# Nanobody substitutions against a helix-turn-helix transcriptional regulator

The starting design was a 113-residue nanobody (VHH) modelled against a helix-turn-helix transcriptional regulator from Pseudomonadota. All structures and effects described here are computational predictions, with no experimental test behind them.

Target sequence: MHLSTSQTRALRDVMRLMADATDADALREQLALPMLDLMGADTYVSFVWNGTQQRFERVKSINISQDNLRAWDEHYRFVDPLTFPMMERRRPTVATQILRQPELMRTEFFNDFLQRDRMYWGVNVYAYAGDECVGDLRIWRQHHRGNFDSNEIEVLRMVEPALAAALARLRWQSHLAPPPAEDERAEDLLQRHARLSQREAEVAWLVACGCPDKLIAQRLSVGHPTVRFHLANAFRKFQTDNRAQLAARVQSVLDAHRRESGAAVRVQQPH

Starting nanobody: QVQLQESGGGLVQPGGSLRLSCAASGTTVIIPNMGWYRQAPGKERELVASINIGGVPVYAESVEGRFTISRDNVKNTLYLQMNSLKPEDTAMYYCRDMMRGSWGQGTQVTVSS

Predicted structure:
Amino acid sequence: MHLSTSQTRALRDVMRLMADATDADALREQLALPMLDLMGADTYVSFVWNGTQQRFERVKSINISQDNLRAWDEHYRFVDPLTFPMMERRRPTVATQILRQPELMRTEFFNDFLQRDRMYWGVNVYAYAGDECVGDLRIWRQHHRGNFDSNEIEVLRMVEPALAAALARLRWQSHLAPPPAEDERAEDLLQRHARLSQREAEVAWLVACGCPDKLIAQRLSVGHPTVRFHLANAFRKFQTDNRAQLAARVQSVLDAHRRESGAAVRVQQPH
Amino acid sequence: QVQLQESGGGLVQPGGSLRLSCAASGTTVIIPNMGWYRQAPGKERELVASINIGGVPVYAESVEGRFTISRDNVKNTLYLQMNSLKPEDTAMYYCRDMMRGSWGQGTQVTVSS
């Protein structure tokens, strides 16, 4: 493995940042530019996986628009064909190790999300403490740079254990109590919080998960007009005009409930 | 809580075929990401194939072209069609809800002459 002078400097900076870090979110933000330099890449995205809420959160990013990040959170994360297979590998993974590039390019995920910000070649690292993902790095190149190779994978293999250790340490050091586990179904929460009927809540939740109306109708064993009827009622009750707005409002309700549960837990603790 | 039940395993000769099924119960929600895993004796469990809610499949290199993953969103059921089976495909096969992390009990596939 050979590193240029600039890559060696970037690797030193990355390792120093991880060693000196006092805050996990700040670390993930500060790693962005050195990691892009180290990997010769254009786009950086870093999330934390919330296993309780089954979502990625607390994004740090470079060279991806806020509109596209919002679209990802509201829709494209559900049709993302790469993330979960990559997480299962437990090692740095190039997107073409999961789907060949022509296959990826035929997906909605590539054409409507990745291409919008020119994310063509990708590599992801998911950092684990035991079985818990404590953060990730998602690094993308524009087409002209060419794909990542075994040399860049070896660089990430050097970085990944240190990243996992740093994020695990920082999570543990900032620990008071973990947020309460969400054992309530999203549909039940939506019924209470937004006064949806059971069917309206089921439809609203499935829309937030990215399900098209046809799949919703099939899943609920109802006709397509019935799904549209419940959607119209959900739109009215949330004061929204379309599916993307409904999905965003559903997520806002779920996020607000999570903050209330977290705040209540902290008020009951000595700190 | 999601409960997953696999079926369709068995003994088959090299070159044969099997179709695995995984029925999901305990949820009214379509599971966004589902996968088939396998574990051979003395080896770690590995992802064989996965499929997202939009029907985009991902395959391990060792099974591509021979295995086909599919799903029936109405029945909330995941399938794995296994063709051109080889002795190295012998393993316990597990279904998984990849978002929640729930596992099925497994179904044995044995490929031997």

Numbering is sequential along each chain rather than following an antibody scheme. The nanobody's CDR2 lay across target V79, P81, P85, I98, L99 and T107, while CDR1 and CDR3 met at target F84. Binder Y37 and R96 engaged target E88, and binder residues 27–30 reached a separate patch around target L215 and R219. Each design was built on and compared with the best one so far, called the template. Substitutions always refer to the binder.

## N33I + P57W + M98F

Predicted affinity fell sharply with N33I + P57W + M98F. In the template, N33 (CDR1) and M98 (CDR3) rested against target F84, and P57 (CDR2) grazed target L99. Bulkier hydrophobic groups may have crowded these sites, but the variant had no reliable pose to confirm this.

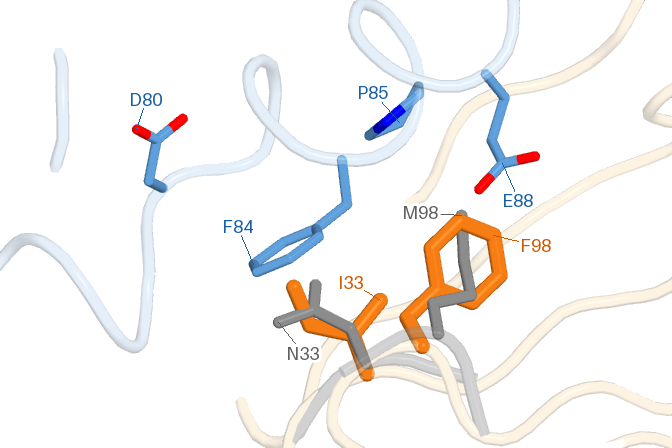
M98F and N33I near target F84, P85 and E88, with the variant overlaid on the template pose (old side chains gray, new ones orange, target residues blue). Each close-up shows one of several predicted models, with close polar atoms joined by dashes; the text counts only contacts that most of the models share.

## S50G + N52R + M99L

S50G + N52R + M99L gave a much poorer predicted binder, with no dependable pose. In CDR2, S50 had brushed target P85 and N52 had hydrogen-bonded to the target V79 backbone; M99 (CDR3) had touched target Q54 and F84. A long, charged arginine may fit poorly beside V79, though its effect was not isolated.

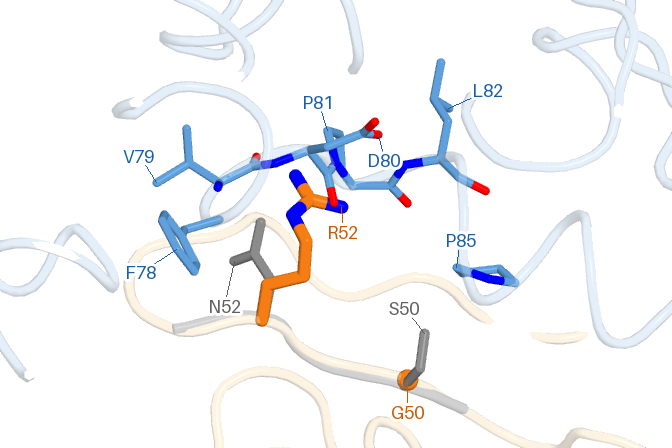
N52R and S50G near target V79, P81 and P85, overlaid on the template pose.

## V58T

V58T alone caused a large fall in predicted affinity and left the pose uncertain. This CDR2 valine had sat against target P85, I98 and L99. Threonine is similar in shape but replaces a methyl with a hydroxyl, which suggests that this nonpolar patch tolerates polarity poorly.

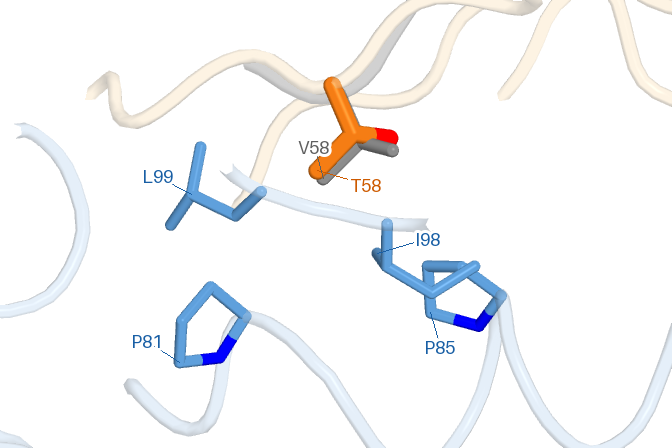
V58T beside target P81, P85, I98 and L99.

## T28W + S50W + N52K

With T28W + S50W + N52K, predicted affinity dropped steeply and no convincing pose emerged. The backbone of T28 (CDR1) had hydrogen-bonded to target R219, an interaction needing no particular side chain. Added bulk near target P85 and charge near target V79 were plausible liabilities in CDR2.

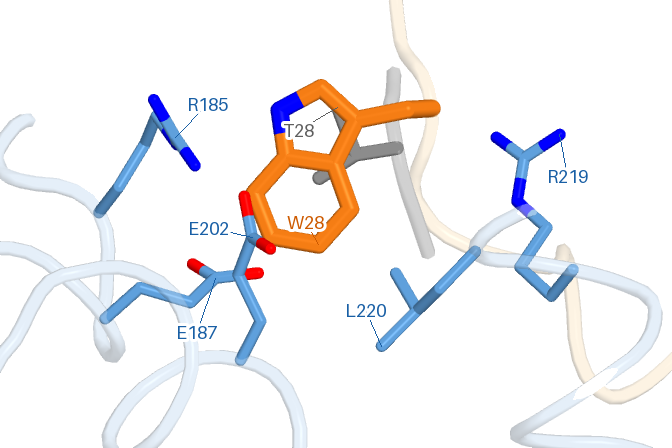
T28W near target E202, R219 and L220, overlaid on the template pose.

## I53V + V56P + R100E

I53V + V56P + R100E was a far poorer predicted binder and could not be placed reliably. In CDR2, I53 had contacted target V79, and V56 target P81 and T107. R100 (CDR3) had lain against target Q54. The shorter side chain, backbone-restricting proline and reversed charge could each have contributed.

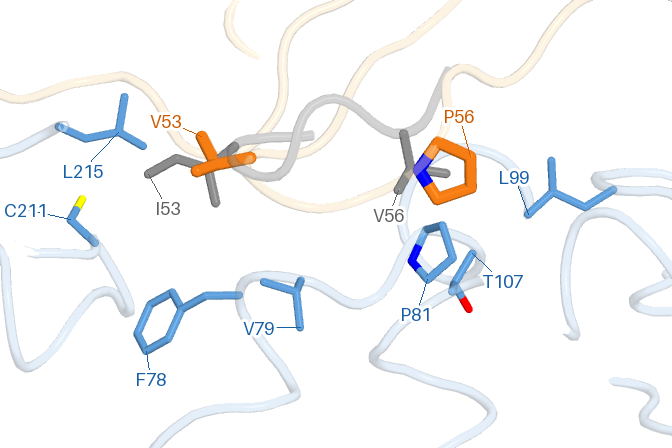
V56P and I53V near target F78, V79, P81 and T107, overlaid on the template pose.

## N52I

Predicted affinity fell markedly with N52I, and the pose was unresolved. Isoleucine cannot make asparagine's side-chain hydrogen bond to the target V79 backbone, and it is also bulkier. This design did not distinguish between those effects.

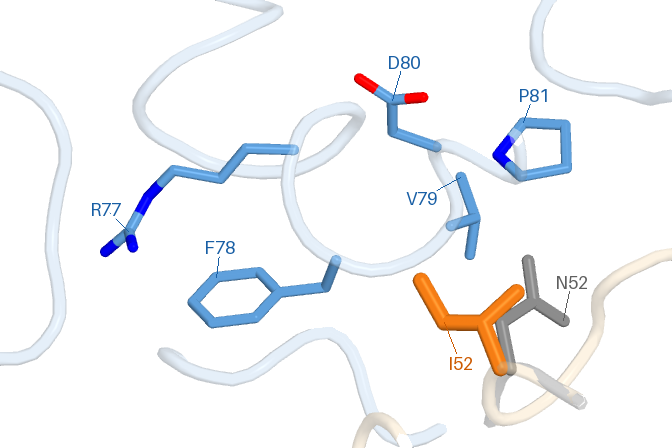
N52I near target V79, D80 and P81, overlaid on the template pose.

## N33H + N52V + M99Q

N33H + N52V + M99Q raised predicted affinity greatly and became the template. H33 kept the target F84 contact, reached target F78 and hydrogen-bonded to the target R77 backbone. Q99 stayed against F84 and hydrogen-bonded to the target Q54 backbone. V52 gave up its predecessor's hydrogen bond but fitted against target V79 and P81.

No substitution could be credited alone. However, the bond at position 52 was dispensable in this combination, so size may explain the earlier isoleucine result.

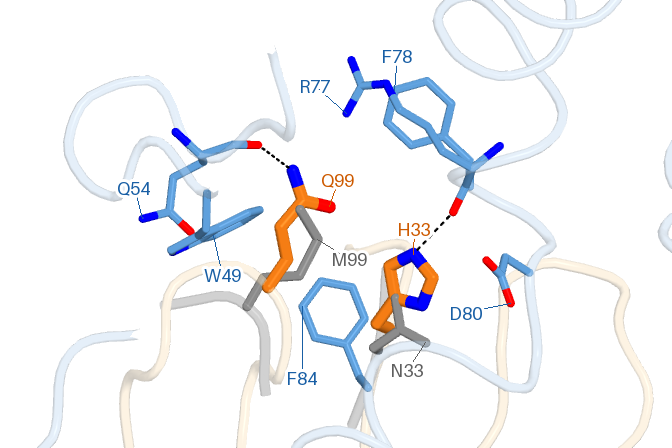
M99Q and N33H among target Q54, R77, F78 and F84.

## H33Y + P57A + Q99M

A much poorer predicted binder resulted from H33Y + P57A + Q99M. Y33 lay against target F84, P85 and E88, M99 touched target F84 and M87, and A57 lost the slight contact with target L99. The hydrogen bonds to the target R77 and Q54 backbones disappeared, and the new contacts apparently did not compensate.

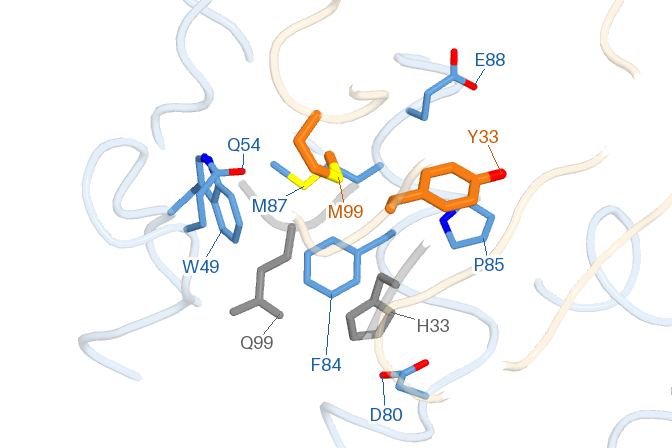
H33Y and Q99M near target Q54, F84, M87 and E88.

## P32A + V52L + P57G

P32A + V52L + P57G lowered predicted affinity sharply, leaving no trustworthy pose. P32 (CDR1) had rested against target F78. Removing both prolines may have loosened the loops, while leucine may have been too large for valine's place by target V79 and P81.

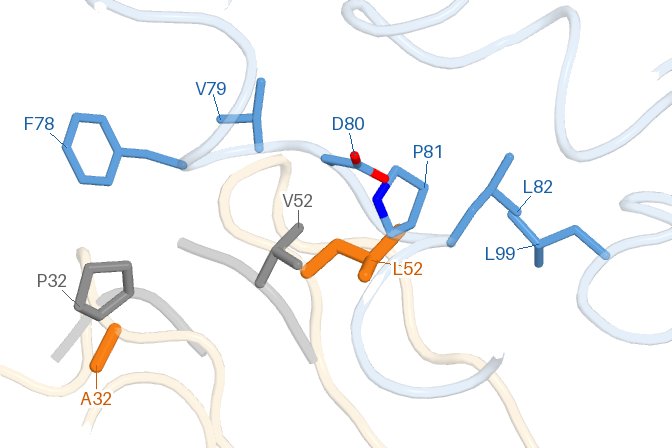
V52L and P32A near target F78, V79 and P81, overlaid on the template pose.

## I53L

Predicted affinity rose with I53L, which was carried forward. Like isoleucine in the template, leucine contacted target F78, but it also formed a backbone-to-backbone hydrogen bond with that residue. Moving the side-chain branch away from the main chain may have let CDR2 settle more closely.

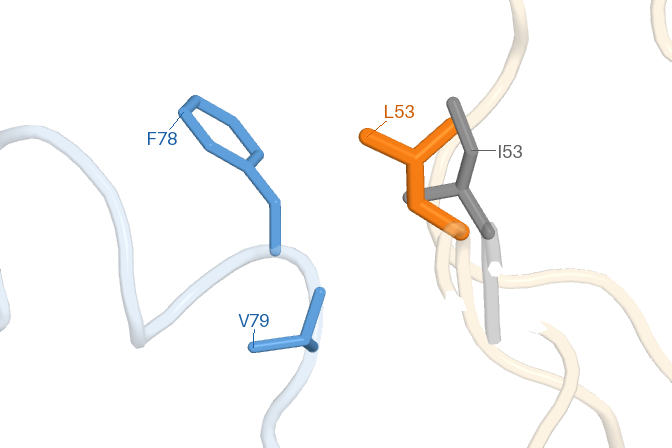
I53L beside target F78 and V79.

## S50N + R96M + Q99Y

S50N + R96M + Q99Y was a far poorer predicted binder, without a credible pose. Methionine cannot reproduce the salt bridge from R96 (CDR3) to target E88, and tyrosine removed the amide suited to the target Q54 backbone. Either could explain the loss, as could the larger residue near target P85.

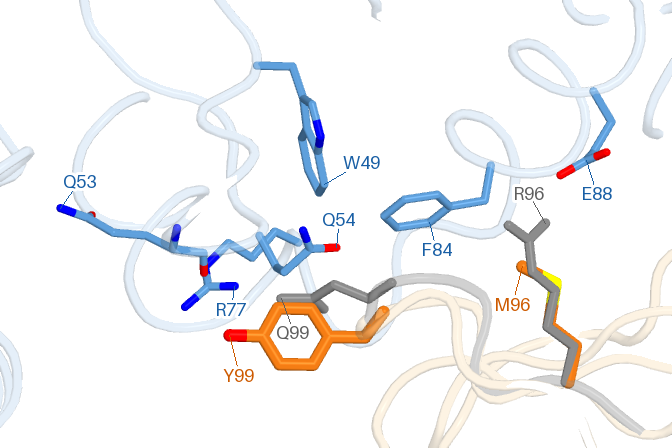
Q99Y and R96M near target Q54, F84 and E88, overlaid on the template pose.

## L53I + G54D + Q99P

Predicted affinity fell with L53I + G54D + Q99P, and the pose shifted. I53 touched target F78 and L215 but lost the backbone bond. P99 contacted target W49 and F84 without bonding to Q54, while D54 (CDR2), like glycine, only skimmed target V79. Binder H33 moved from target R77 and F78 toward P81 and P85. The lost backbone hydrogen bonds offered a likely explanation.

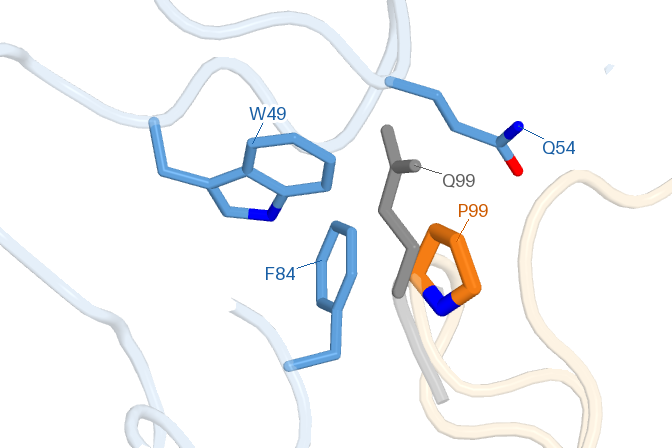
Q99P near target W49, Q54 and F84, with the template overlaid on the new pose.

## V56T

V56T produced a large drop in predicted affinity. The pose shifted, yet threonine touched target P81 and T107 just as valine had, so these contacts did not explain the result.

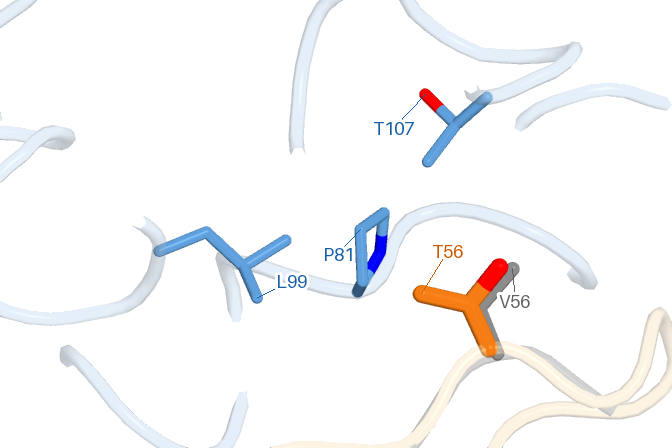
V56T near target P81, L99 and T107, with the template overlaid on the new pose.

## I30P + G54D + V56T

I30P + G54D + V56T was a better predicted binder and became the template. Position 30 (CDR1) had no stable target contact before or after. D54 lay more firmly against target V79 than glycine had, despite the nearby negative charge of target E108. T56 kept target P81 but left T107. Because V56T alone had been unfavorable, its effect apparently depended on the accompanying substitutions, perhaps through loop shape.

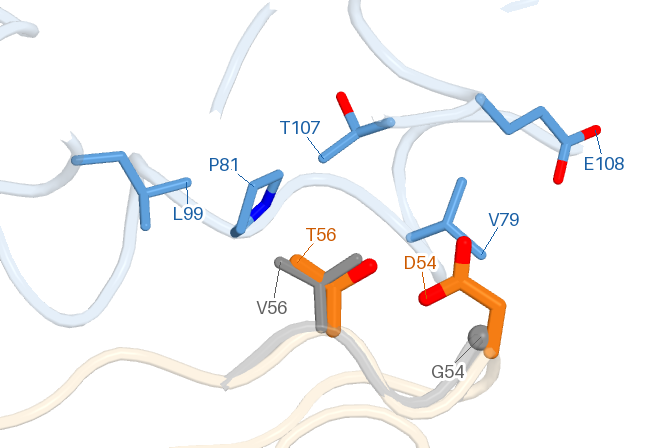
V56T and G54D near target V79, P81, T107 and E108.

## R100Q

R100Q left predicted affinity essentially unchanged and was not retained. Glutamine lay against target Q54 as arginine had, suggesting that this CDR3 contact did not require a positive charge.

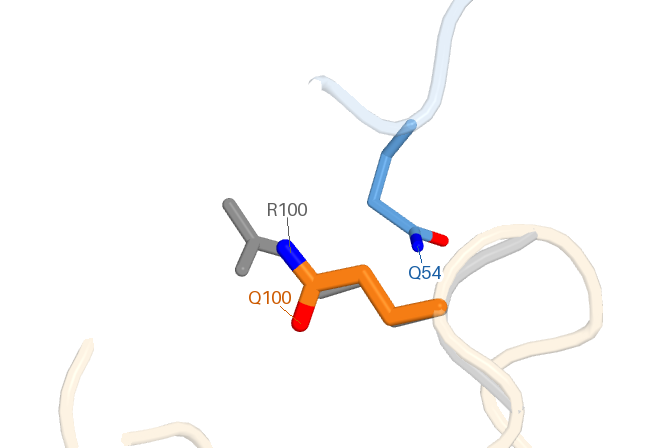
R100Q beside target Q54.

## H33Y + V58I + R96K

Predicted affinity fell steeply with H33Y + V58I + R96K. Y33 kept the target R77 bond and F84 contact and added F78. I58 still met target P81, I98 and L99, and K96 still paired with target E88. Framework L47, however, lost contact with target P85. Altered side-chain shapes may have disturbed the fit, but the contacts explained little of so large a fall.

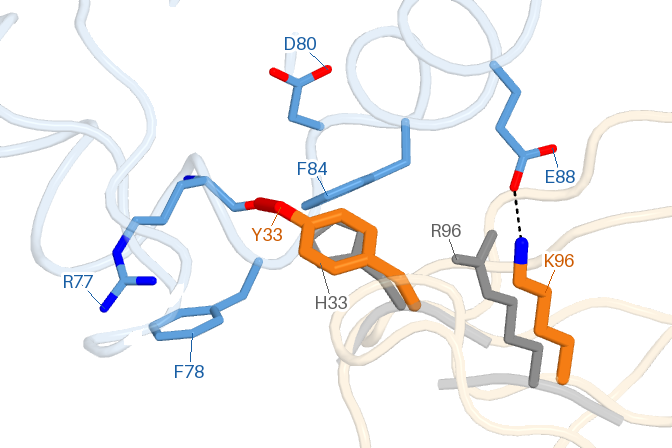
H33Y and R96K near target R77, F78, F84 and E88.

## L53V + T56L + Q99E

L53V + T56L + Q99E gave a much poorer predicted binder whose placement was uncertain. It shortened the side chain at target F78, enlarged the one at target P81 and put a charge against target W49, Q54 and F84. Glutamate also lacks glutamine's hydrogen-bond donor, though the individual effects were not separated.

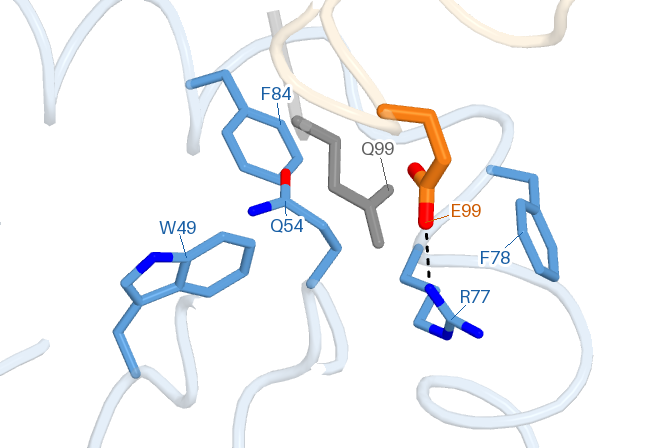
Q99E near target W49, Q54 and F84.

## The final design and the target's preferences

The best design carried I30P + N33H + N52V + I53L + G54D + V56T + M99Q. It was a far better predicted binder than the starting nanobody, and its interface was modelled with confidence.

Final nanobody: QVQLQESGGGLVQPGGSLRLSCAASGTTVPIPHMGWYRQAPGKERELVASIVLDGTPVYAESVEGRFTISRDNVKNTLYLQMNSLKPEDTAMYYCRDMQRGSWGQGTQVTVSS

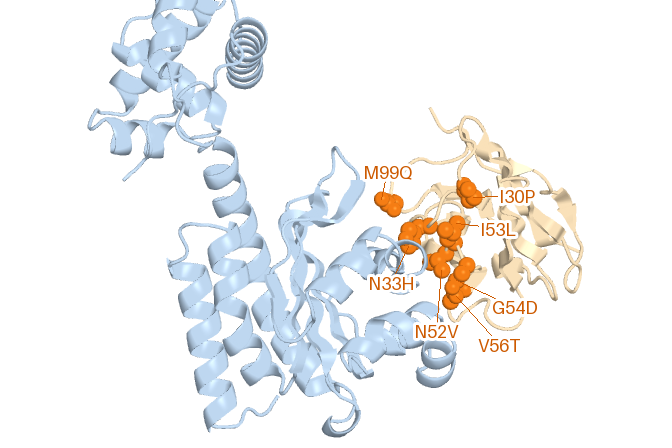
The final complex, with the target pale blue, the binder pale orange and side chains that differ from the start shown as orange spheres.

The predictions favored closely fitting nonpolar side chains in CDR2: valine at 52 against target V79 and P81, leucine at 53 against target F78, and valine at 58 against target P81, I98 and L99. Around target F84, they favored histidine at binder position 33 and glutamine at 99, which combined surface contact with hydrogen bonds to the target R77 and Q54 backbones. Binder P32 and M98 added contact with the target phenylalanines, L47 covered target P85, and Y37 and R96 supplied a hydrogen bond and a salt bridge to target E88.

The clearest substitutions to avoid, each unfavorable alone in the predictions, were N52I, V58T and V56T, although the last was accepted alongside I30P + G54D. Larger or charged residues at 52, tyrosine at 33, and replacement of R96 or Q99 appeared only in poorer predicted binders, but always with other substitutions. Position 100 tolerated the loss of its charge. Overall, the predictions favored precise fit and hydrogen bonds to the target backbone over added hydrophobic bulk.